Mutations in a nanobody designed against molybdenum cofactor guanylyltransferase

Target, molybdenum cofactor guanylyltransferase from Sphingomonadales: MDKITATAIIAGGKGRRAGGNKAGLILAGKTLFDHAAALARGYTDRLLLVVRDDSADMAVCDMERIYDCEGINGPLAGIAAALDWGNANGCTHILALACDTPFLPADLLTGLYAADDGRSAVFAQYDDRLQPLASLWPVSAQAQLPAYISSGKMSVIGFGEHIGLIGAAWPQTAVNPFFNINDADDLFQAEQMFMLHLRNESG

Starting nanobody, numbered sequentially along the chain: QVQLQESGGGLVQPGGSLRLSCAASGTTFGLYLMGWYRQAPGKERELVASIFGFDATIYAESVEGRFTISRDNVKNTLYLQMNSLKPEDTAMYYCRDLYTDSWGQGTQVTVSS

Predicted structure:
């Protein structure tokens, strides 16, 4: 069966959970959101921006804006909304991305597809750690969401385990392709990966 | 794993242009985290330009506005277009796949009258 995938950027709200707008941090002259949008455009033609409310300050002329499902907390709310959209719009899968992973590999979707069994959530895995917002979801997962939420659970990994979870591993490399940029210290570390300052450094 | 081979270096007059190419083979990740570096005689290797994701670029201050990094994923080739060349741009130029930390052998660029 041919796969029809939409990419959903799980943006969250105006930064209430993180205490600030991480998506607005600047890497190489562009915001982390701009980098995430560019990645999404490279993976699929169908693009979703999932926000908590209209207070998110993001310019998105080529993405369908949709809203977190009510009654669900955290990133799962965005995945739930994307699954609803995917079912209503003839998708087979949703690729869920965060805004804070600008170095995601170009073969992310291809690698997740290779592990796909048509019914399980497929999470990228690096250094034995699952990457819940670099993950591929069958839209059929929507049907299992009410049972999972009724138990009081809200985690993305927990929902993956509920429906069936597959880890798709990437090899360890010099640059961690799943590196998260959460603050200025992470941003500085990301810049160091490029050897922007090729001087003798202690250390 | 990945093998990188640079070409396009040579001797050019100040103000001239060159285009460097880096042909990649065995690449598993499609040239999505790549850079050009250079090393002048007696100096340490330095970043010239980098490209990551699908369209994000970084340039050293000394080359911004004069050099352009690009890639062609069909040909599996990374490019550095170098315009308005100066004697200070004289160096061995290296291609790097940052994802695998692989380097090419280098191509010499010499800018002199």

All structures and effects described here were computed, and none rests on a binding measurement.

Variant 1. Y32L/I58Q changed CDR1 residue Y32, which packed on target A106, and CDR2 residue I58, which packed on target A28 and F194. Given this pair, the binder was predicted to bind worse than the starting design, the initial baseline. L32 contacted target P105 and A106, while Q58 kept only F194. Binder Y37 also lost its hydrogen bond to the target F194 backbone, which may have contributed.

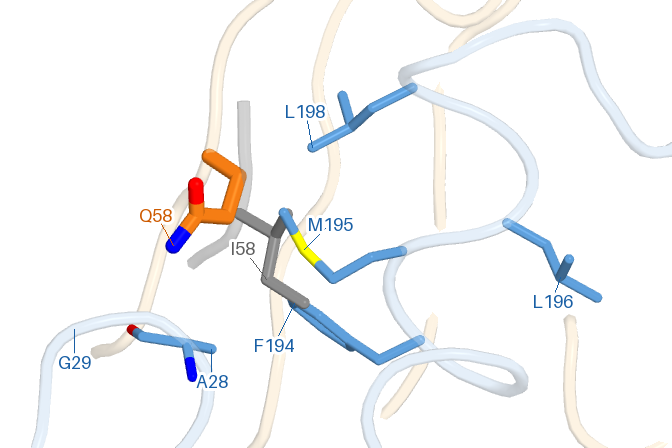
I58Q near target A28 and F194, with the old side chain gray, the new one orange and target residues blue. In every panel, a dashed line is a polar contact in that particular model; only those that persist from model to model count as bonds in the text.

Variant 2. F52Y/R96K altered F52 in CDR2, which lay against target L27, H35, F103 and F194, and R96 in CDR3, which grazed target M193 and F194. With both introduced, predicted affinity fell sharply. Y52 hydrogen-bonded to H35 but lost L27 and F103, and K96 made no stable contact. A hydroxyl may suit this largely nonpolar pocket poorly, although it was not tested alone.

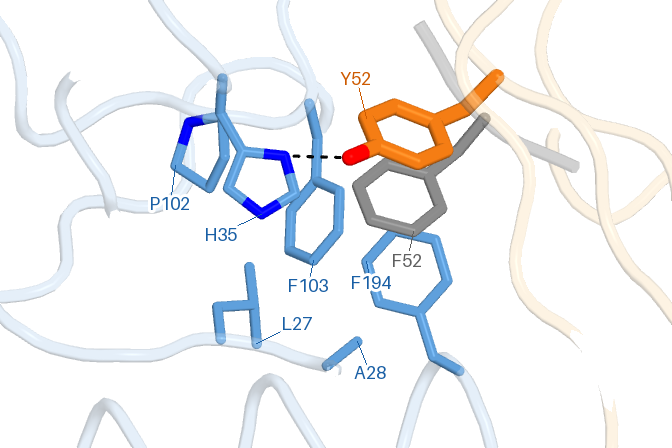
F52Y with target L27, H35, F103 and F194.

Variant 3. F29Y/F54R replaced F29 in CDR1, which contacted target W170 and P171, and F54 in CDR2, which covered target L39, G42, Y43 and A106. The pair left the nanobody a weaker predicted binder. Y29 reached target P105, W170, T173 and P177. R54 lay along target A38, R41 and G42 and hydrogen-bonded to the R41 backbone. Lost hydrophobic packing and a positive charge beside R41 were possible costs.

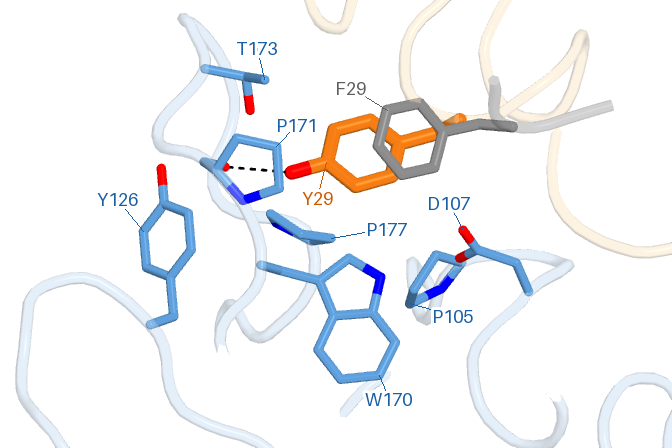
F29Y with target P105, W170, P171, T173 and P177.

Variant 4. D55Y changed a CDR2 residue at the fringe of target K30 and A38. Given this mutation, the binder was expected to bind worse. Y55 remained just as peripheral, and binder Y99 lost contact with target T173. The ring added no packing and probably removed a useful negative charge near K30.

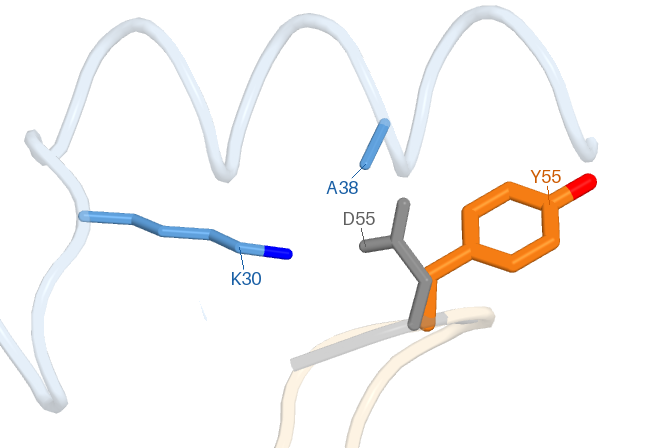
D55Y beside target K30 and A38.

Variant 5. T57I/L98V changed T57 in CDR2, which brushed target A28, and L98 in CDR3, which packed on target F194. With these introduced, computed affinity fell. I57 had no persistent contact, and V98 retained F194. The binder framework gained contacts with target L198, but binder L33, S50 and F52 lost target V175, F194 and L27, respectively, suggesting looser central packing.

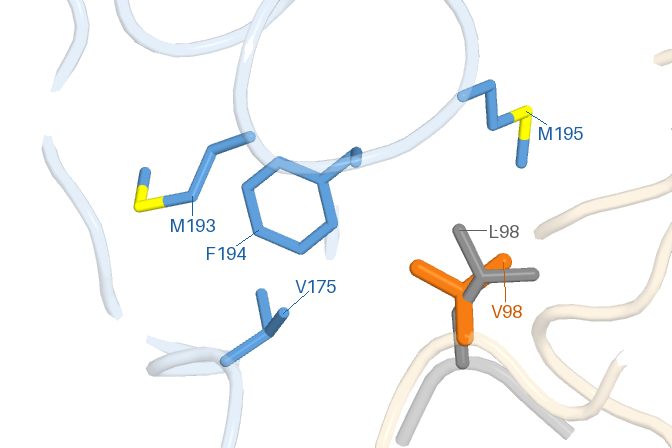
L98V with target V175, M193, F194 and M195.

Variant 6. Y32A/G53H/F54L removed the binder's rings at 32 and 54, both in contact with target A106, and enlarged G53, which lay just within reach of target L39. The combination left a weaker predicted binder. H53 packed on L39 and hydrogen-bonded to the target P102 backbone, but A32 and L54 made only marginal contacts. The new bond apparently did not offset the lost aromatic packing.

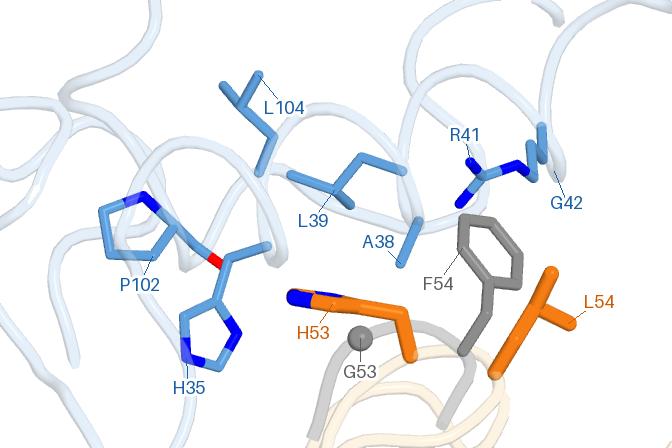
F54L and G53H with target H35, A38, L39, G42 and P102.

Variant 7. F29M/Y32F/F52L changed three aromatic binder residues: F29 on target W170 and P171, Y32 on target A106, and F52 in the pocket beside target F103. Given these mutations, the binder was predicted to bind better, and this variant became the baseline. M29 packed on target P105, P171, T173 and P177 and formed a backbone hydrogen bond with A106. F32 spanned target L39, P105 and A106, while L52 kept all of the old ring's partners. Binder E44 also gained a salt bridge with target R199. Better-fitting nonpolar side chains plausibly explained the gain, but no single mutation could be credited.

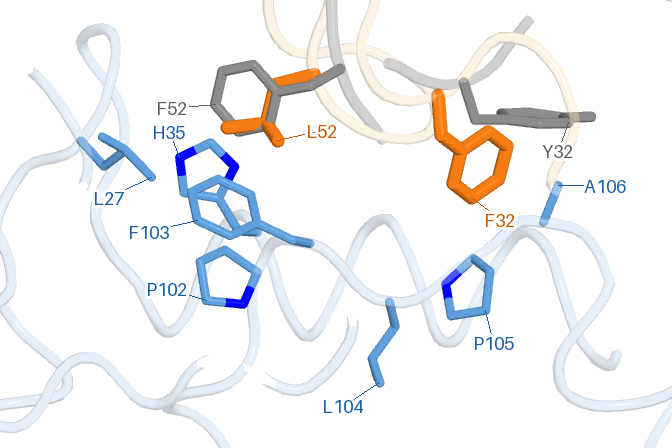
F52L and Y32F with target L27, H35, F103, P105 and A106.

Variant 8. L52I moved the branch point of the binder side chain that contacted target L27, H35, F103 and F194. With it introduced, predicted affinity rose, and the mutation joined the baseline. I52 packed on only F103 and F194, but framework residues Y37 and R45 gained target L196, and L47 gained target M195. The β-branched residue may have let the framework settle closer to this target helix.

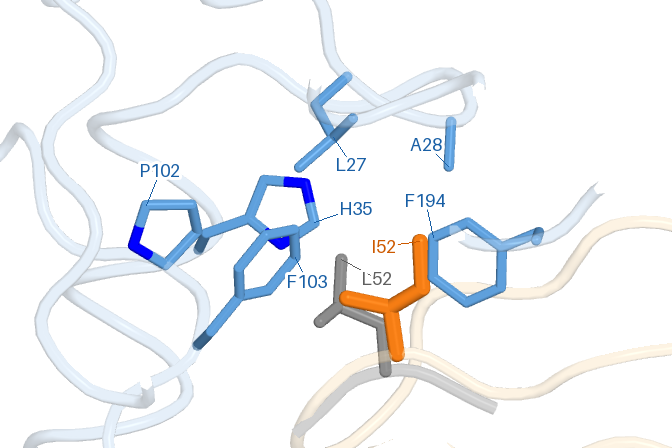
L52I with target L27, H35, F103 and F194.

Variant 9. F32L removed the CDR1 ring that spanned target L39, P105 and A106. It left the nanobody a weaker predicted binder. L32 no longer reached L39, and binder M29 lost target W170 and T173. The ring probably both bridged to L39 and helped position the rest of CDR1.

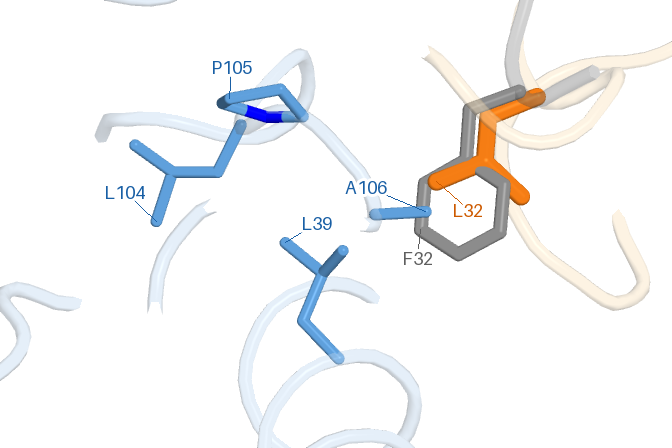
F32L with target L39, P105 and A106.

Variant 10. R96H/L98V shortened two CDR3 residues: R96, which skimmed target M193, F194 and L196, and L98, which rested on F194. Given both, the binder was expected to bind worse. H96 made no lasting contact, while V98 packed on M193 and F194. As in variant 5, binder L33 lost target V175, hinting that leucine at 98 supported this packing, though L98V was never tested alone.

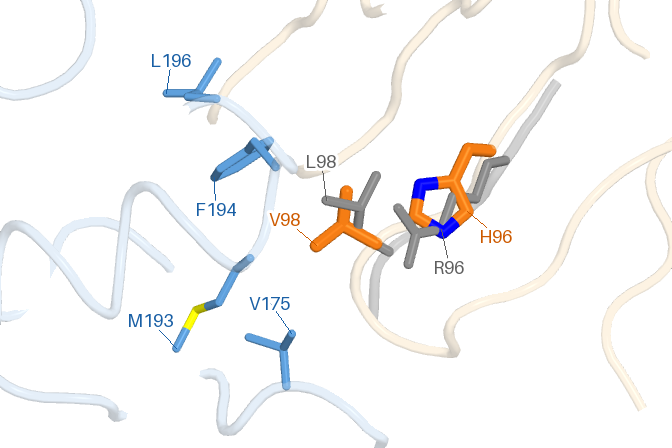
L98V and R96H with target V175, M193, F194 and L196.

Variant 11. T28S/I51P changed T28 in CDR1, which grazed target D107, and I51 in CDR2, which had no regular target contact. With these introduced, computed affinity fell steeply. S28 lost D107, and P51 only brushed target F194. Binder M29 and L33 lost target T173 and V175, although L98 gained contacts. These shifts hardly explained so large a drop; proline may have disturbed the strand supporting CDR2.

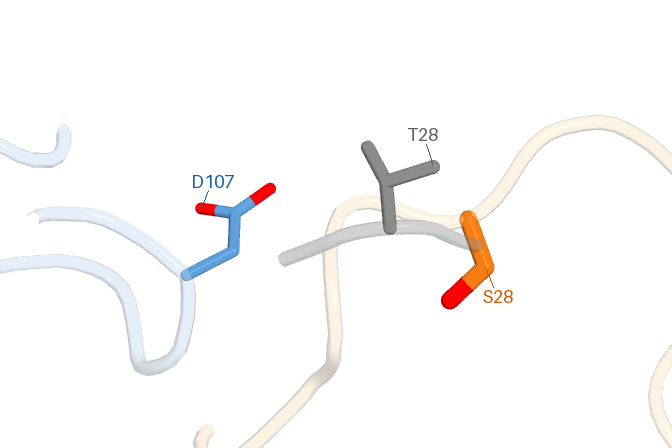
T28S beside target D107.

Variant 12. S50P/I58Q changed two CDR2 residues that packed on target F194, with I58 also touching target A28. The pair left the nanobody a stronger predicted binder and was carried into the baseline. P50 stayed on F194, and Q58 kept only A28. Binder I52 gained target H35, and L98 gained target M193. Proline may have offered F194 a rigid nonpolar surface, but the contributions were unresolved, since I58Q had also appeared in the weaker variant 1.

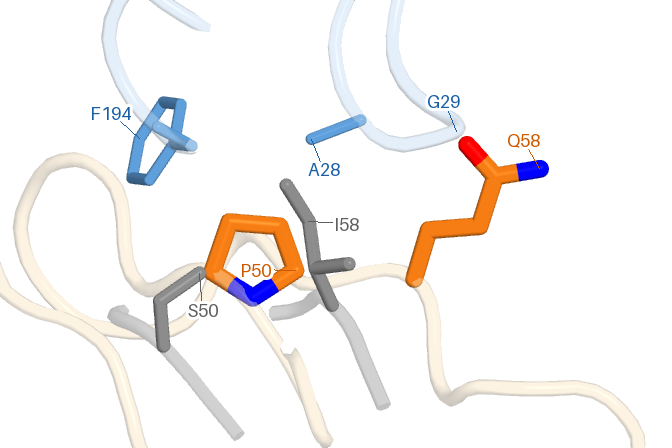
I58Q and S50P with target A28, G29 and F194.

Variant 13. M29L replaced the CDR1 methionine that packed on target P105, W170, T173 and P177 and shared a backbone hydrogen bond with A106. Given this mutation, the binder was predicted to bind worse. L29 retained only P105, and new CDR2 contacts with target A28 and P102 did not compensate. The shorter, branched chain probably could not follow the surface that flexible methionine covered.

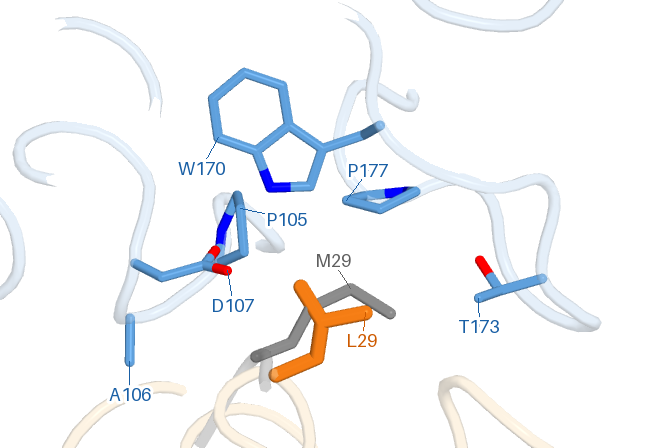
M29L with target P105, A106, W170, T173 and P177.

Variant 14. P50W enlarged the CDR2 residue resting on target F194. With it introduced, predicted affinity fell. W50 reached target A28 and E191 as well as F194, but binder D55 lost the salt bridge it had by then formed with target K30. The bulky indole may have displaced CDR2.

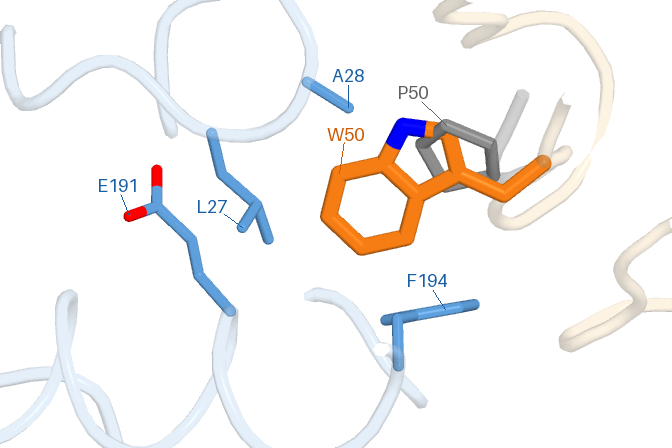
P50W with target A28, E191 and F194.

Variant 15. T28R/M29Y changed binder T28, at the edge of target D107, and M29, on the patch formed by target P105, W170, T173 and P177. The pair left a much weaker predicted binder. R28 formed a salt bridge with D107 and backbone hydrogen bonds with target A106 and D107, while Y29 kept the patch. However, the binding pose shifted: binder F32 left P105 and A106, and Y37 traded its hydrogen bond to the target F194 backbone for one to L198. The new bonds apparently came at the expense of the overall fit.

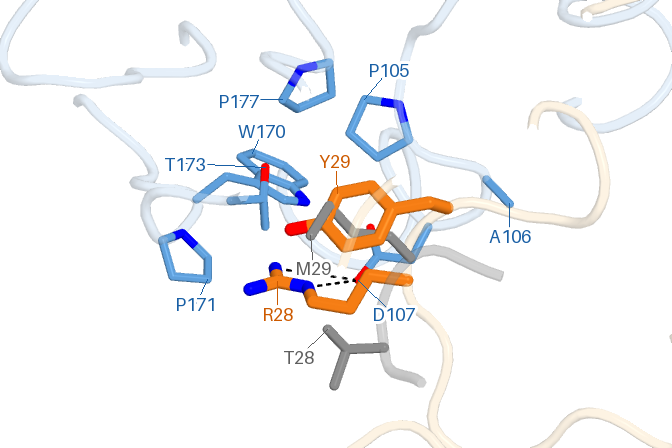
M29Y and T28R with target P105, A106, D107, W170 and P177.

Variant 16. Y99D replaced a CDR3 tyrosine that packed on target P105 and P177, hydrogen-bonded to the backbone of target F103 and L104, and paired its own backbone with target A174 and V175. Given this mutation, the binder was expected to bind far worse. The complex could not be modelled with confidence, so the contacts of D99 were unknown. A short, charged side chain probably could neither pack between the prolines nor reach the backbone groups beyond them.

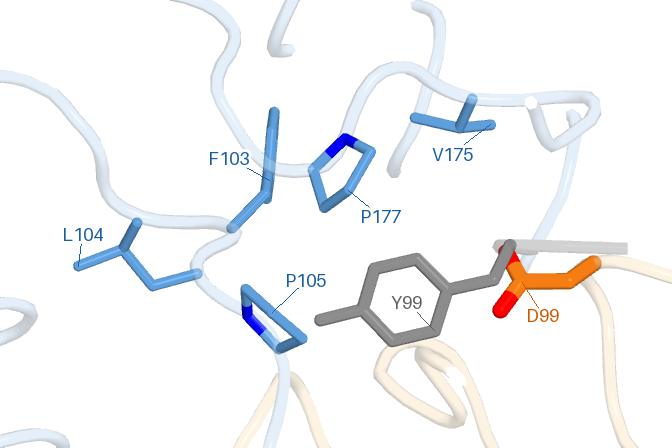
Y99D with target F103, L104, P105, V175 and P177.

Variant 17. M29T/F32Y/P50Y changed binder M29 on the target's W170 patch, F32 across target L39, P105 and A106, and P50 on target F194. With these introduced, computed affinity fell. Y32 and Y50 preserved their predecessors' contacts, whereas T29 merely grazed target D107. Loss of the methionine's packing was the likeliest cause, in line with variant 13.

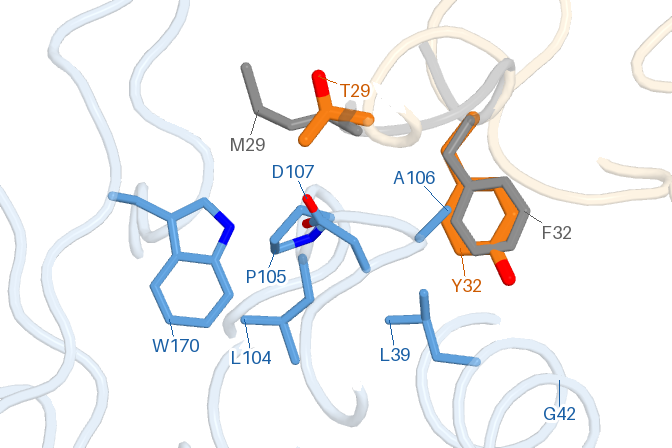
F32Y and M29T with target L39, P105, A106, D107 and W170.

The best design was variant 12, which carried F29M/Y32F/S50P/F52I/I58Q. It was predicted to bind far better than the starting nanobody, with a confidently modelled interface.

Final sequence: QVQLQESGGGLVQPGGSLRLSCAASGTTMGLFLMGWYRQAPGKERELVAPIIGFDATQYAESVEGRFTISRDNVKNTLYLQMNSLKPEDTAMYYCRDLYTDSWGQGTQVTVSS

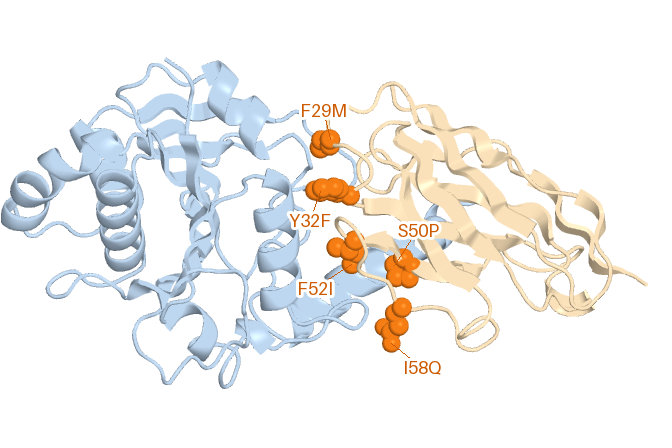
The final complex, with the target pale blue, the binder pale orange and side chains that differ from the start as orange spheres.

Overall, the predictions favored close nonpolar packing on two target regions, secured by hydrogen bonds to the target backbone. Around target F103 and F194, they favored binder L33, compact P50, β-branched I52 and L98, with Y37 and R96 bonding to the F194 backbone. Around target P105 and P177, they favored a long, flexible methionine at binder position 29, a phenylalanine at 32 reaching target L39, and a tyrosine at 99 supplying both packing and hydrogen bonds. At the rim, they favored keeping binder D55 opposite target K30.

The predictions disfavored aspartate at binder position 99, shorter side chains at 29 and 32, and bulk at 50. On evidence from combined mutations only, they also argued against tyrosine at 52, proline at 51, valine at 98 and replacement of F54 or R96. Added contacts were not favored when they displaced the existing fit.